The starting design was a 68-residue minibinder directed at an acyl-CoA thioesterase from Halobacteria, whose sequence here may represent a single domain.

Target sequence: MDHPDLHYESAVEVRYSDLDTFGHVNNAVYATLCEEARVDYFRDVFDLGVHDISFVVARMELDYRKAIPDVGDVTIAVGITGFGRTSFTMGYELRYGDDVVATAETVQVAVDEAGEPIEVPTEWRDQVAAARTRADDA

Starting design: SKFRFTLIVFAFADDYQEYGERIARDFIRHFRERGERRGYRLIDPEVEIEPYNGLVRITIPFVLERIN

Folding the sequences together gives this model.
Amino acid sequence: MDHPDLHYESAVEVRYSDLDTFGHVNNAVYATLCEEARVDYFRDVFDLGVHDISFVVARMELDYRKAIPDVGDVTIAVGITGFGRTSFTMGYELRYGDDVVATAETVQVAVDEAGEPIEVPTEWRDQVAAARTRADDA
Amino acid sequence: SKFRFTLIVFAFADDYQEYGERIARDFIRHFRERGERRGYRLIDPEVEIEPYNGLVRITIPFVLERIN
């Protein structure tokens, strides 16, 4: 594991419609894969549905390493790597088979119903720590 | 309501400018379409493409504005 904070794994399917005319995964699909992995993380780590968390993504950094050449599952190691007062950072490592095909980082800002920043729930720090401990013991 | 978003992409490319422009177009189209489905308009996209440590770095700040 090249990134110890990425203890949760999700598998997301690349489908034929995700391929470009050259048979490779369209560039923007990598962002969709990360979003799906983030939803899975929130559901499993925080026991929350996506509608239970209000946030906006303020920044995404994506590092392409290798093209995904075909349909099939992409395995995504994902986790929260840091907390600010109103924001939290998530990291992602995407694998196709044995190859790391991309890495990513997103920054999310917790928001109220009006879209104004609010503090990240303080209990999230403990929940993340517990999830990392469970992954270490597995 | 308006939300600022910054996308940063690093990629390998033989032709940094042309490949970077194609990546930028793919992402802008993707986020515009996604935003429209959610009631937001993508405005003021800017694209910066520059070399970075043997890669191309593509930076795309934009704004999502709620459609009333």

All structures and outcomes described here came from computational prediction, not from experiment.

The binder's first strand lay along a target strand, with T6, I8 and F10 making backbone hydrogen bonds to target A58, M60, L62 and Y64. Its first helix met a helical region of the target: binder D26 hydrogen bonded to N27, F27 and H30 rested on A28, and R34 and R38 formed salt bridges with E35.

## Candidate 1: positions 3 and 6

The substitutions were F to L at position 3, which had packed against target V56 and G115, and T to K at position 6, whose backbone paired with target A58 and M60. The predicted effect was negative, and no reliable pose emerged. Losing a strand-favoring threonine may have loosened the pairing, although the two changes were not separated.

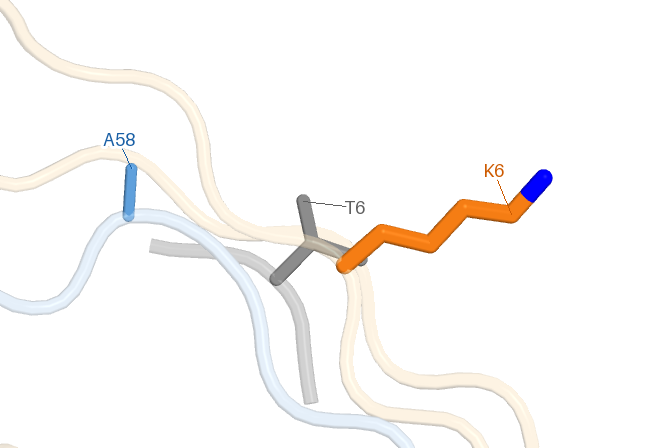
T to K at position 6 near target A58, with the old side chain gray, the new one orange and target residues blue. Each close-up shows one of several predicted models, with close polar atoms joined by dashes; the description keeps to bonds found in a majority of the models.

## Candidate 2: position 26

Binder D26 hydrogen bonded to target N27. Changing D to E at position 26 had an essentially neutral predicted effect. Glutamate kept the bond, suggesting that either acid could reach, and aspartate was retained.

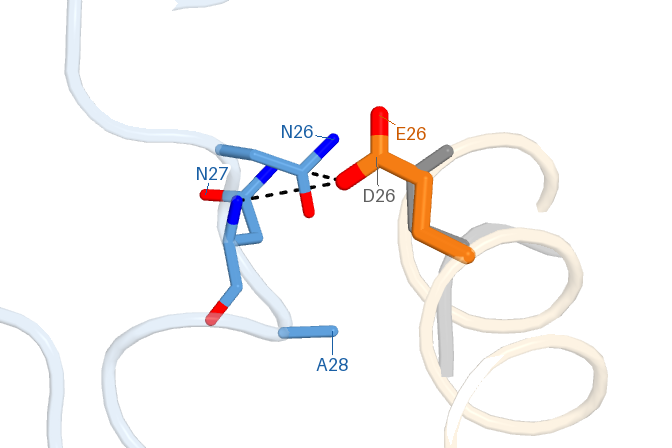
D to E at position 26, with target N26, N27 and A28.

## Candidate 3: position 11

Next came A to G at position 11, removing a methyl group that lay against target Y64. The predicted effect was positive, making this the best design so far. Glycine had no stable contact, but binder I23 now reached target N27, perhaps because the helix could settle differently.

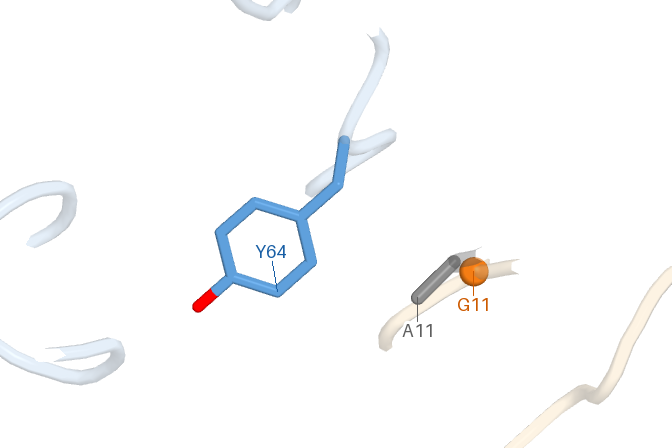
A to G at position 11, beside target Y64.

## Candidate 4: position 34

Binder R34 formed a salt bridge with target E35 while lying near the like-charged target R38. With R to K at position 34, the prediction hardly moved. Lysine preserved the bridge, so a positive charge seemed sufficient; arginine stayed.

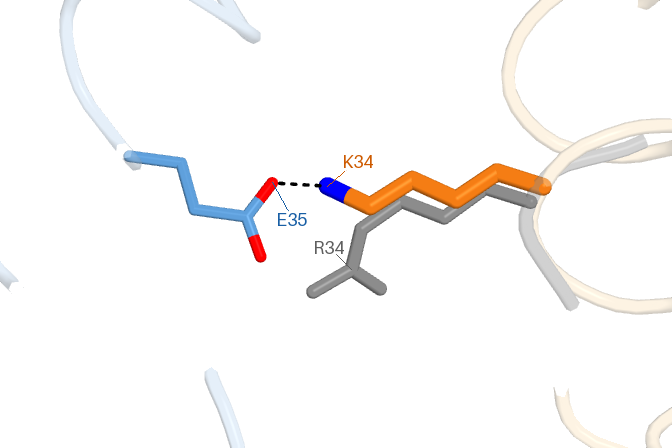
R to K at position 34, with target E35.

## Candidate 5: positions 5 and 10

This candidate combined F to M at position 5, which had contacted target V57 and M60, with F to R at position 10, which had covered target E61 and D63 and paired with L62 and Y64. Together they had a negative predicted effect. R10 kept the pairing and bridged to both acids, but M5 reached only V57, and binder F3 left target G115. The lost packing may have contributed.

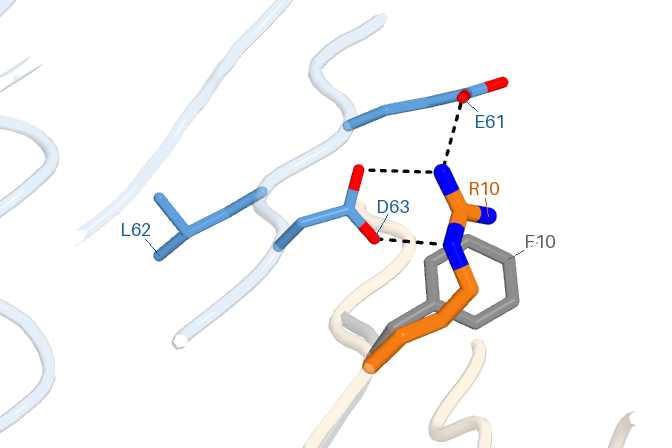
F to R at position 10, with target E61, L62 and D63.

## Candidate 6: position 5

Tested alone, F to M at position 5 replaced the ring lying on target V57 and M60. The predicted effect was strongly negative, and the binder could not be placed with confidence. A flexible methionine was probably a poor replacement for that broad, rigid surface.

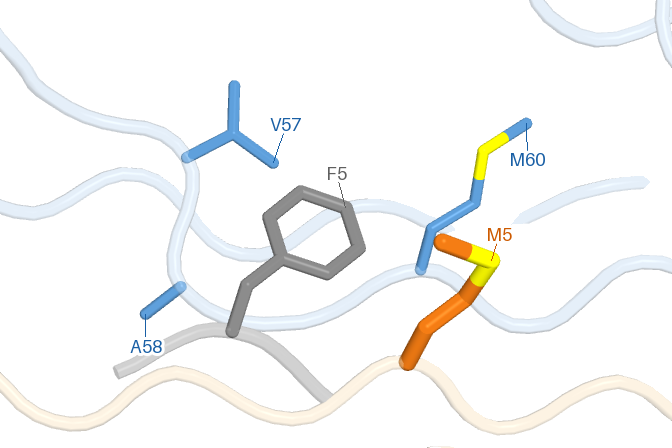
F to M at position 5, overlaid on the earlier pose, with target V57, A58 and M60.

## Candidate 7: positions 8, 22 and 27

The changes were I to M at position 8, R to Q at position 22 and F to D at position 27. I8 had paired with target M60 and L62 and touched E61, R22 had grazed target N27, and F27 had nestled among target N27, A28, L62 and Y64. A large negative effect was predicted, with no dependable pose. Placing a charge in that largely nonpolar site was a plausible cause, though not an isolated one.

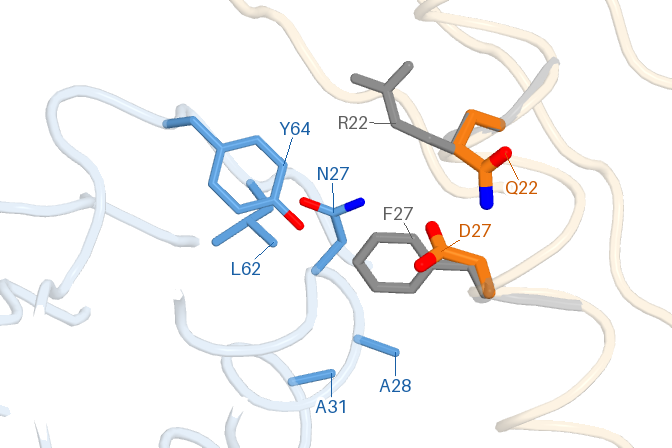
F to D at position 27 and R to Q at position 22, overlaid on the earlier pose, with target N27, A28, A31, L62 and Y64.

## Candidate 8: position 10

Binder F10 lay over target E61 and D63, its backbone bonded to L62 and Y64. For F to L at position 10, the predicted effect was sharply negative, leaving the pose uncertain. Leucine offered neither a flat ring nor a complementary charge, which may have mattered beside two acids.

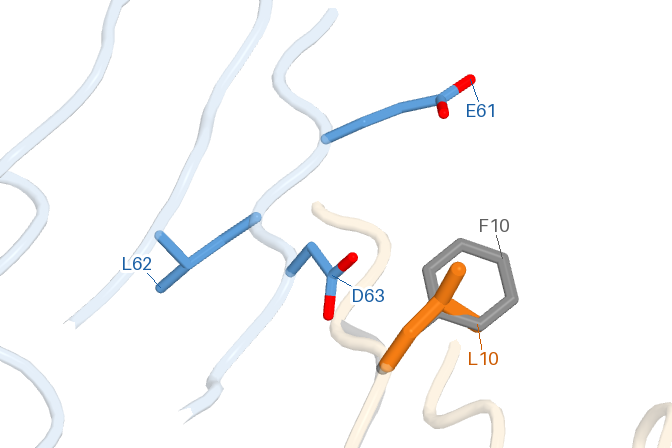
F to L at position 10, with target E61, L62 and D63.

## Candidate 9: position 7

The substitution L to V at position 7 shortened a side chain resting on target M60. Its predicted effect was positive, and it became the best design so far. Valine only brushed M60, while binder V9 gained target L62, I23 gained Y64 and D26 gained N26. Binder F3 lost G115, and F5 lost V57 and M60. The smaller, strand-favoring residue may have let the neighboring strand and helix sit closer to the target.

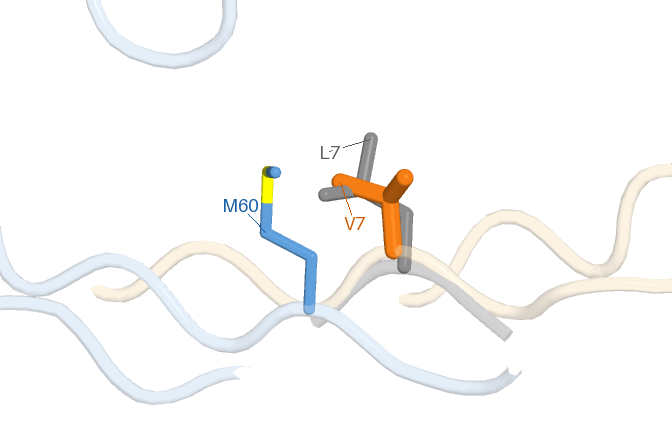
L to V at position 7, beside target M60.

## Candidate 10: positions 10 and 11

Here F to R at position 10 accompanied G to A at position 11. F10 had paired with target L62 and Y64 and touched D63, and G11 had skimmed Y64. The effect was predicted to be strongly negative. R10 bridged to target E61 and D63, and A11 met Y64, but binder F5 lost A58, and D26 lost both N26 and its bond to the N27 backbone. Local gains apparently came at a cost elsewhere.

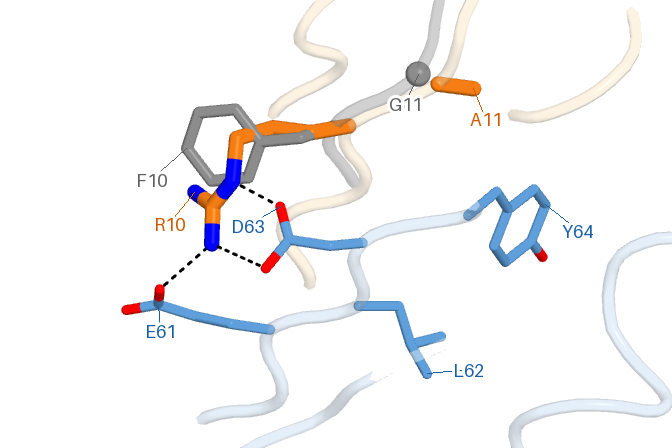
F to R at position 10 and G to A at position 11, with target E61, L62, D63 and Y64.

## Candidate 11: position 10

F to R at position 10 was then made alone, replacing the ring on target D63 within the paired strand. Again the predicted effect was strongly negative. Both salt bridges formed, as did one from binder R38 to target E35, yet D26 lost its bond to the target N27 backbone. Additional charge pairs were evidently not enough in this setting.

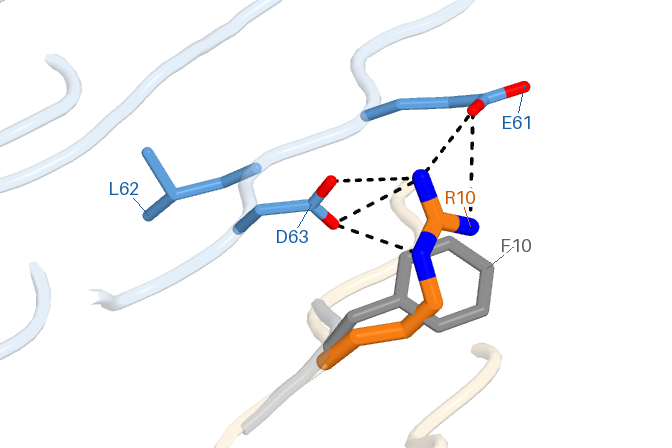
F to R at position 10, with target E61, L62 and D63.

## Candidate 12: position 27

Binder F27 sat against target N27, A28 and L62. Substituting F to I at position 27 gave a negative predicted effect. Isoleucine lost L62 and scarcely reached the other two, suggesting that the site needed bulk as well as hydrophobicity.

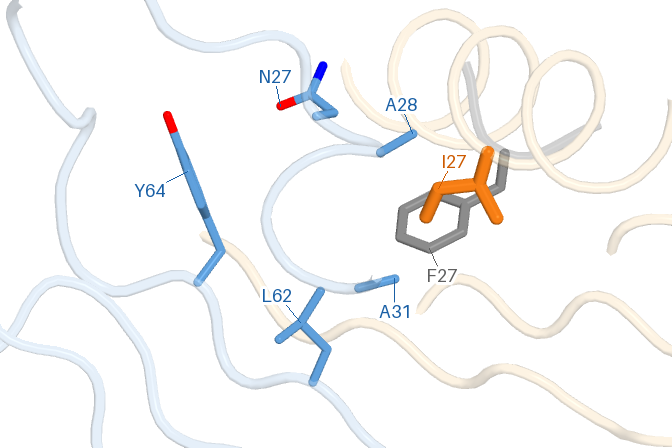
F to I at position 27, with target N27, A28, A31, L62 and Y64.

## Candidate 13: positions 10, 11 and 12

This candidate joined F to R at position 10, G to A at position 11 and F to P at position 12. F10 had paired with target L62 and Y64 and touched D63, G11 had grazed Y64, and F12 had no lasting contact. The predicted effect was positive, and all three substitutions entered the best design so far.

R10 bridged to target E61 and D63, A11 packed against Y64 and P12 brushed it, while binder I23 lost it. Only the proline distinguished this design from candidate 10. It may have stiffened the strand's end so that the salt bridges formed without disturbing D26.

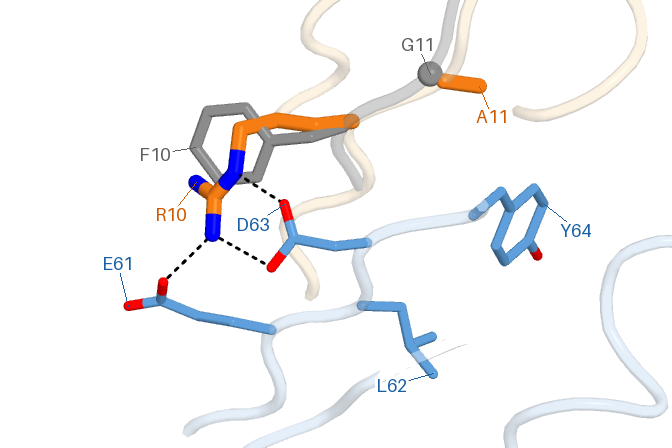
F to R at position 10 and G to A at position 11, with target E61, L62, D63 and Y64.

## Candidate 14: positions 8 and 10

I to P at position 8 and R to L at position 10 altered two residues that together paired with target M60, L62 and Y64, with R10 also bridging to E61 and D63. The predicted effect was heavily negative. Neither new residue held a contact, and the binder shifted, losing the bond from T6 to target A58 while H30 and Y40 found target T32 and V56. Proline lacks an amide hydrogen and probably broke the pairing, while leucine could not form the salt bridges.

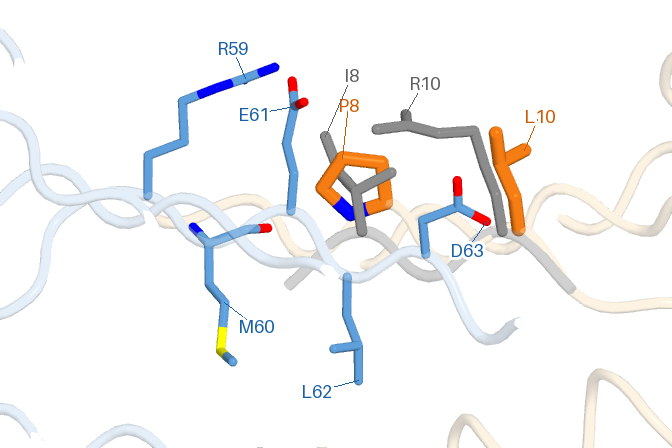
I to P at position 8 and R to L at position 10, with target R59 through D63.

## Candidate 15: positions 5 and 19

The substitutions were F to D at position 5, which had contacted target A58, and Y to I at position 19, which had lightly touched target N27 and Y64. Their predicted effect was negative. D5 still met A58, but I19 made no steady contact. Binder F27 gained target Y64 and R38 bridged to E35, whereas V9 lost L62, D26 lost N26 and the N27 backbone, and R34 approached target R38. Either substitution could have unsettled the fit.

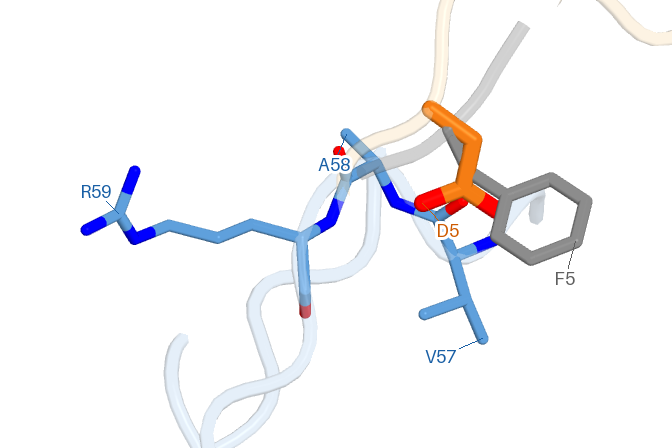
F to D at position 5, with target V57, A58 and R59.

## Candidate 16: position 7

Binder V7 made only glancing contact with target M60. V to R at position 7 produced a strongly negative predicted effect and no trustworthy pose. A long, charged side chain was probably hard to accommodate in this nonpolar space.

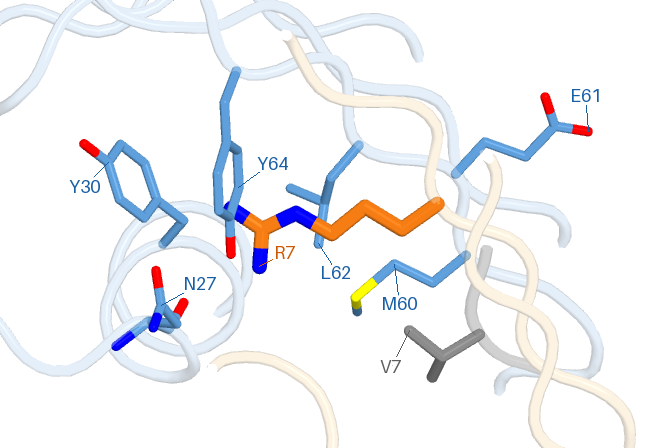
V to R at position 7, overlaid on the earlier pose, with target N27, Y30, M60, E61, L62 and Y64.

## Candidate 17: positions 4 and 7

R to L at position 4 and V to M at position 7 replaced residues that lightly touched target V57 and A58, and target M60, respectively. The predicted effect was markedly negative. L4 grazed only A58, M7 reached L62 and binder F5 regained M60, but D26 lost target N26 and the N27 backbone. Extra length at position 7 may have displaced the helix, although position 4 could also have contributed.

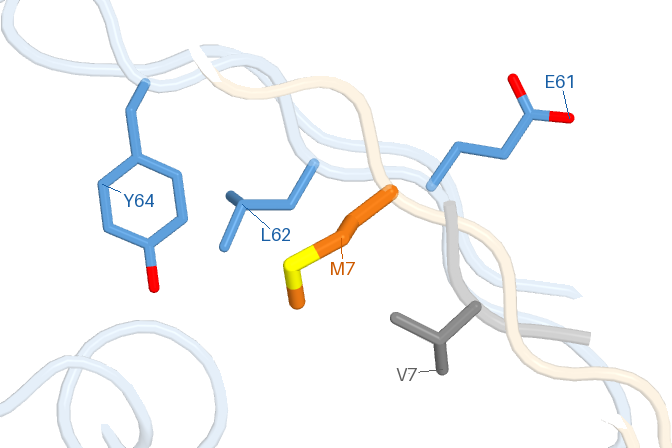
V to M at position 7, with the old binder overlaid on the new pose and target E61, L62 and Y64 drawn.

## Candidate 18: position 4

Binder R4 lay loosely against target V57 and A58. The predicted effect of R to H at position 4 was negligible. Histidine made the same faint contacts, consistent with a peripheral position, and arginine was kept.

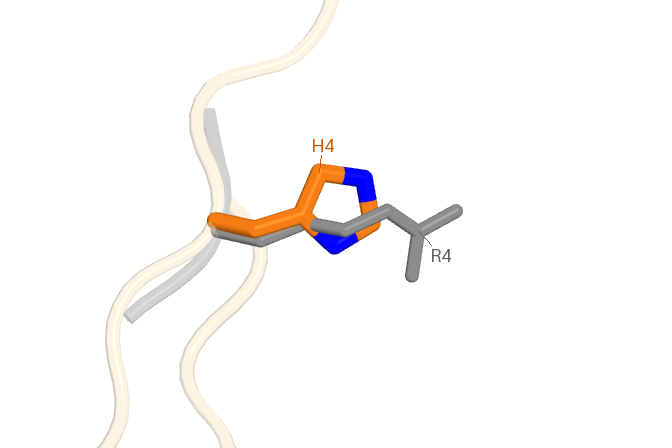
R to H at position 4, with no target residue near enough to be drawn.

## Candidate 19: positions 3 and 58

F to L at position 3 removed a ring from target V56, while I to V at position 58 altered a fourth-strand residue with no steady target contact. The predicted effect was positive, and both were kept. Neither new residue engaged the target, although binder Y19 gained a hydrogen bond to target N27. The contacts did not reveal which substitution helped.

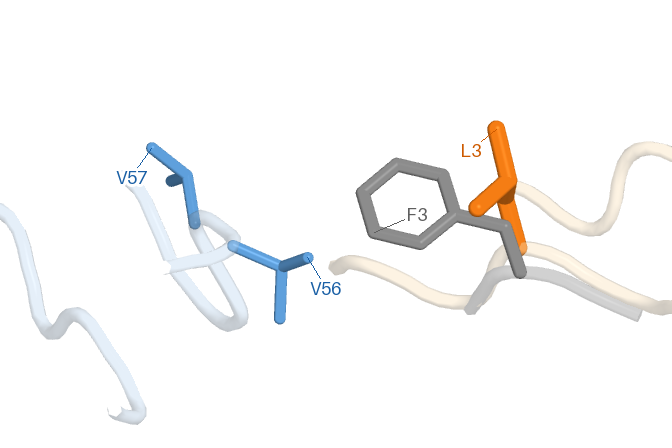
F to L at position 3, with target V56 and V57.

## What the predictions favored

Candidate 19 was the best design overall, with a confidently modelled interface and a large predicted improvement over the start. It carried L3, V7, R10, P12 and V58, with position 11 returned to alanine.

Final design: SKLRFTVIVRAPADDYQEYGERIARDFIRHFRERGERRGYRLIDPEVEIEPYNGLVRVTIPFVLERIN

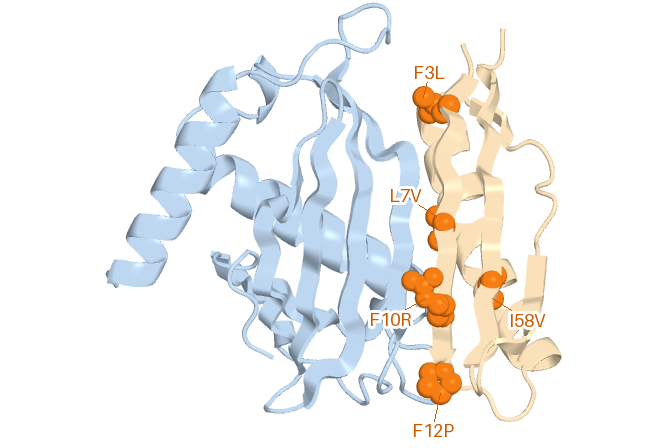
The final complex, with the target pale blue, the binder pale orange and side chains differing from the start as orange spheres.

The predictions favored an unbroken strand pairing through binder positions 6, 8 and 10 with target A58, M60, L62 and Y64. Along that strand they preferred phenylalanine at position 5 and a compact valine at 7, with V9 and A11 against target Y64. Arginine at 10 suited target E61 and D63, but helped only in the company of A11 and P12.

On the helix, the favored arrangement was a large aromatic at position 27, an acid at 26 and tyrosine at 19 bonding to target N27, and a positive charge at 34 facing target E35. The predictions argued against proline within the paired stretch, long or charged residues at 7, leucine at 10 and smaller residues at 27. They also disfavored several designs that gained contacts while pulling binder D26 from the target N27 backbone.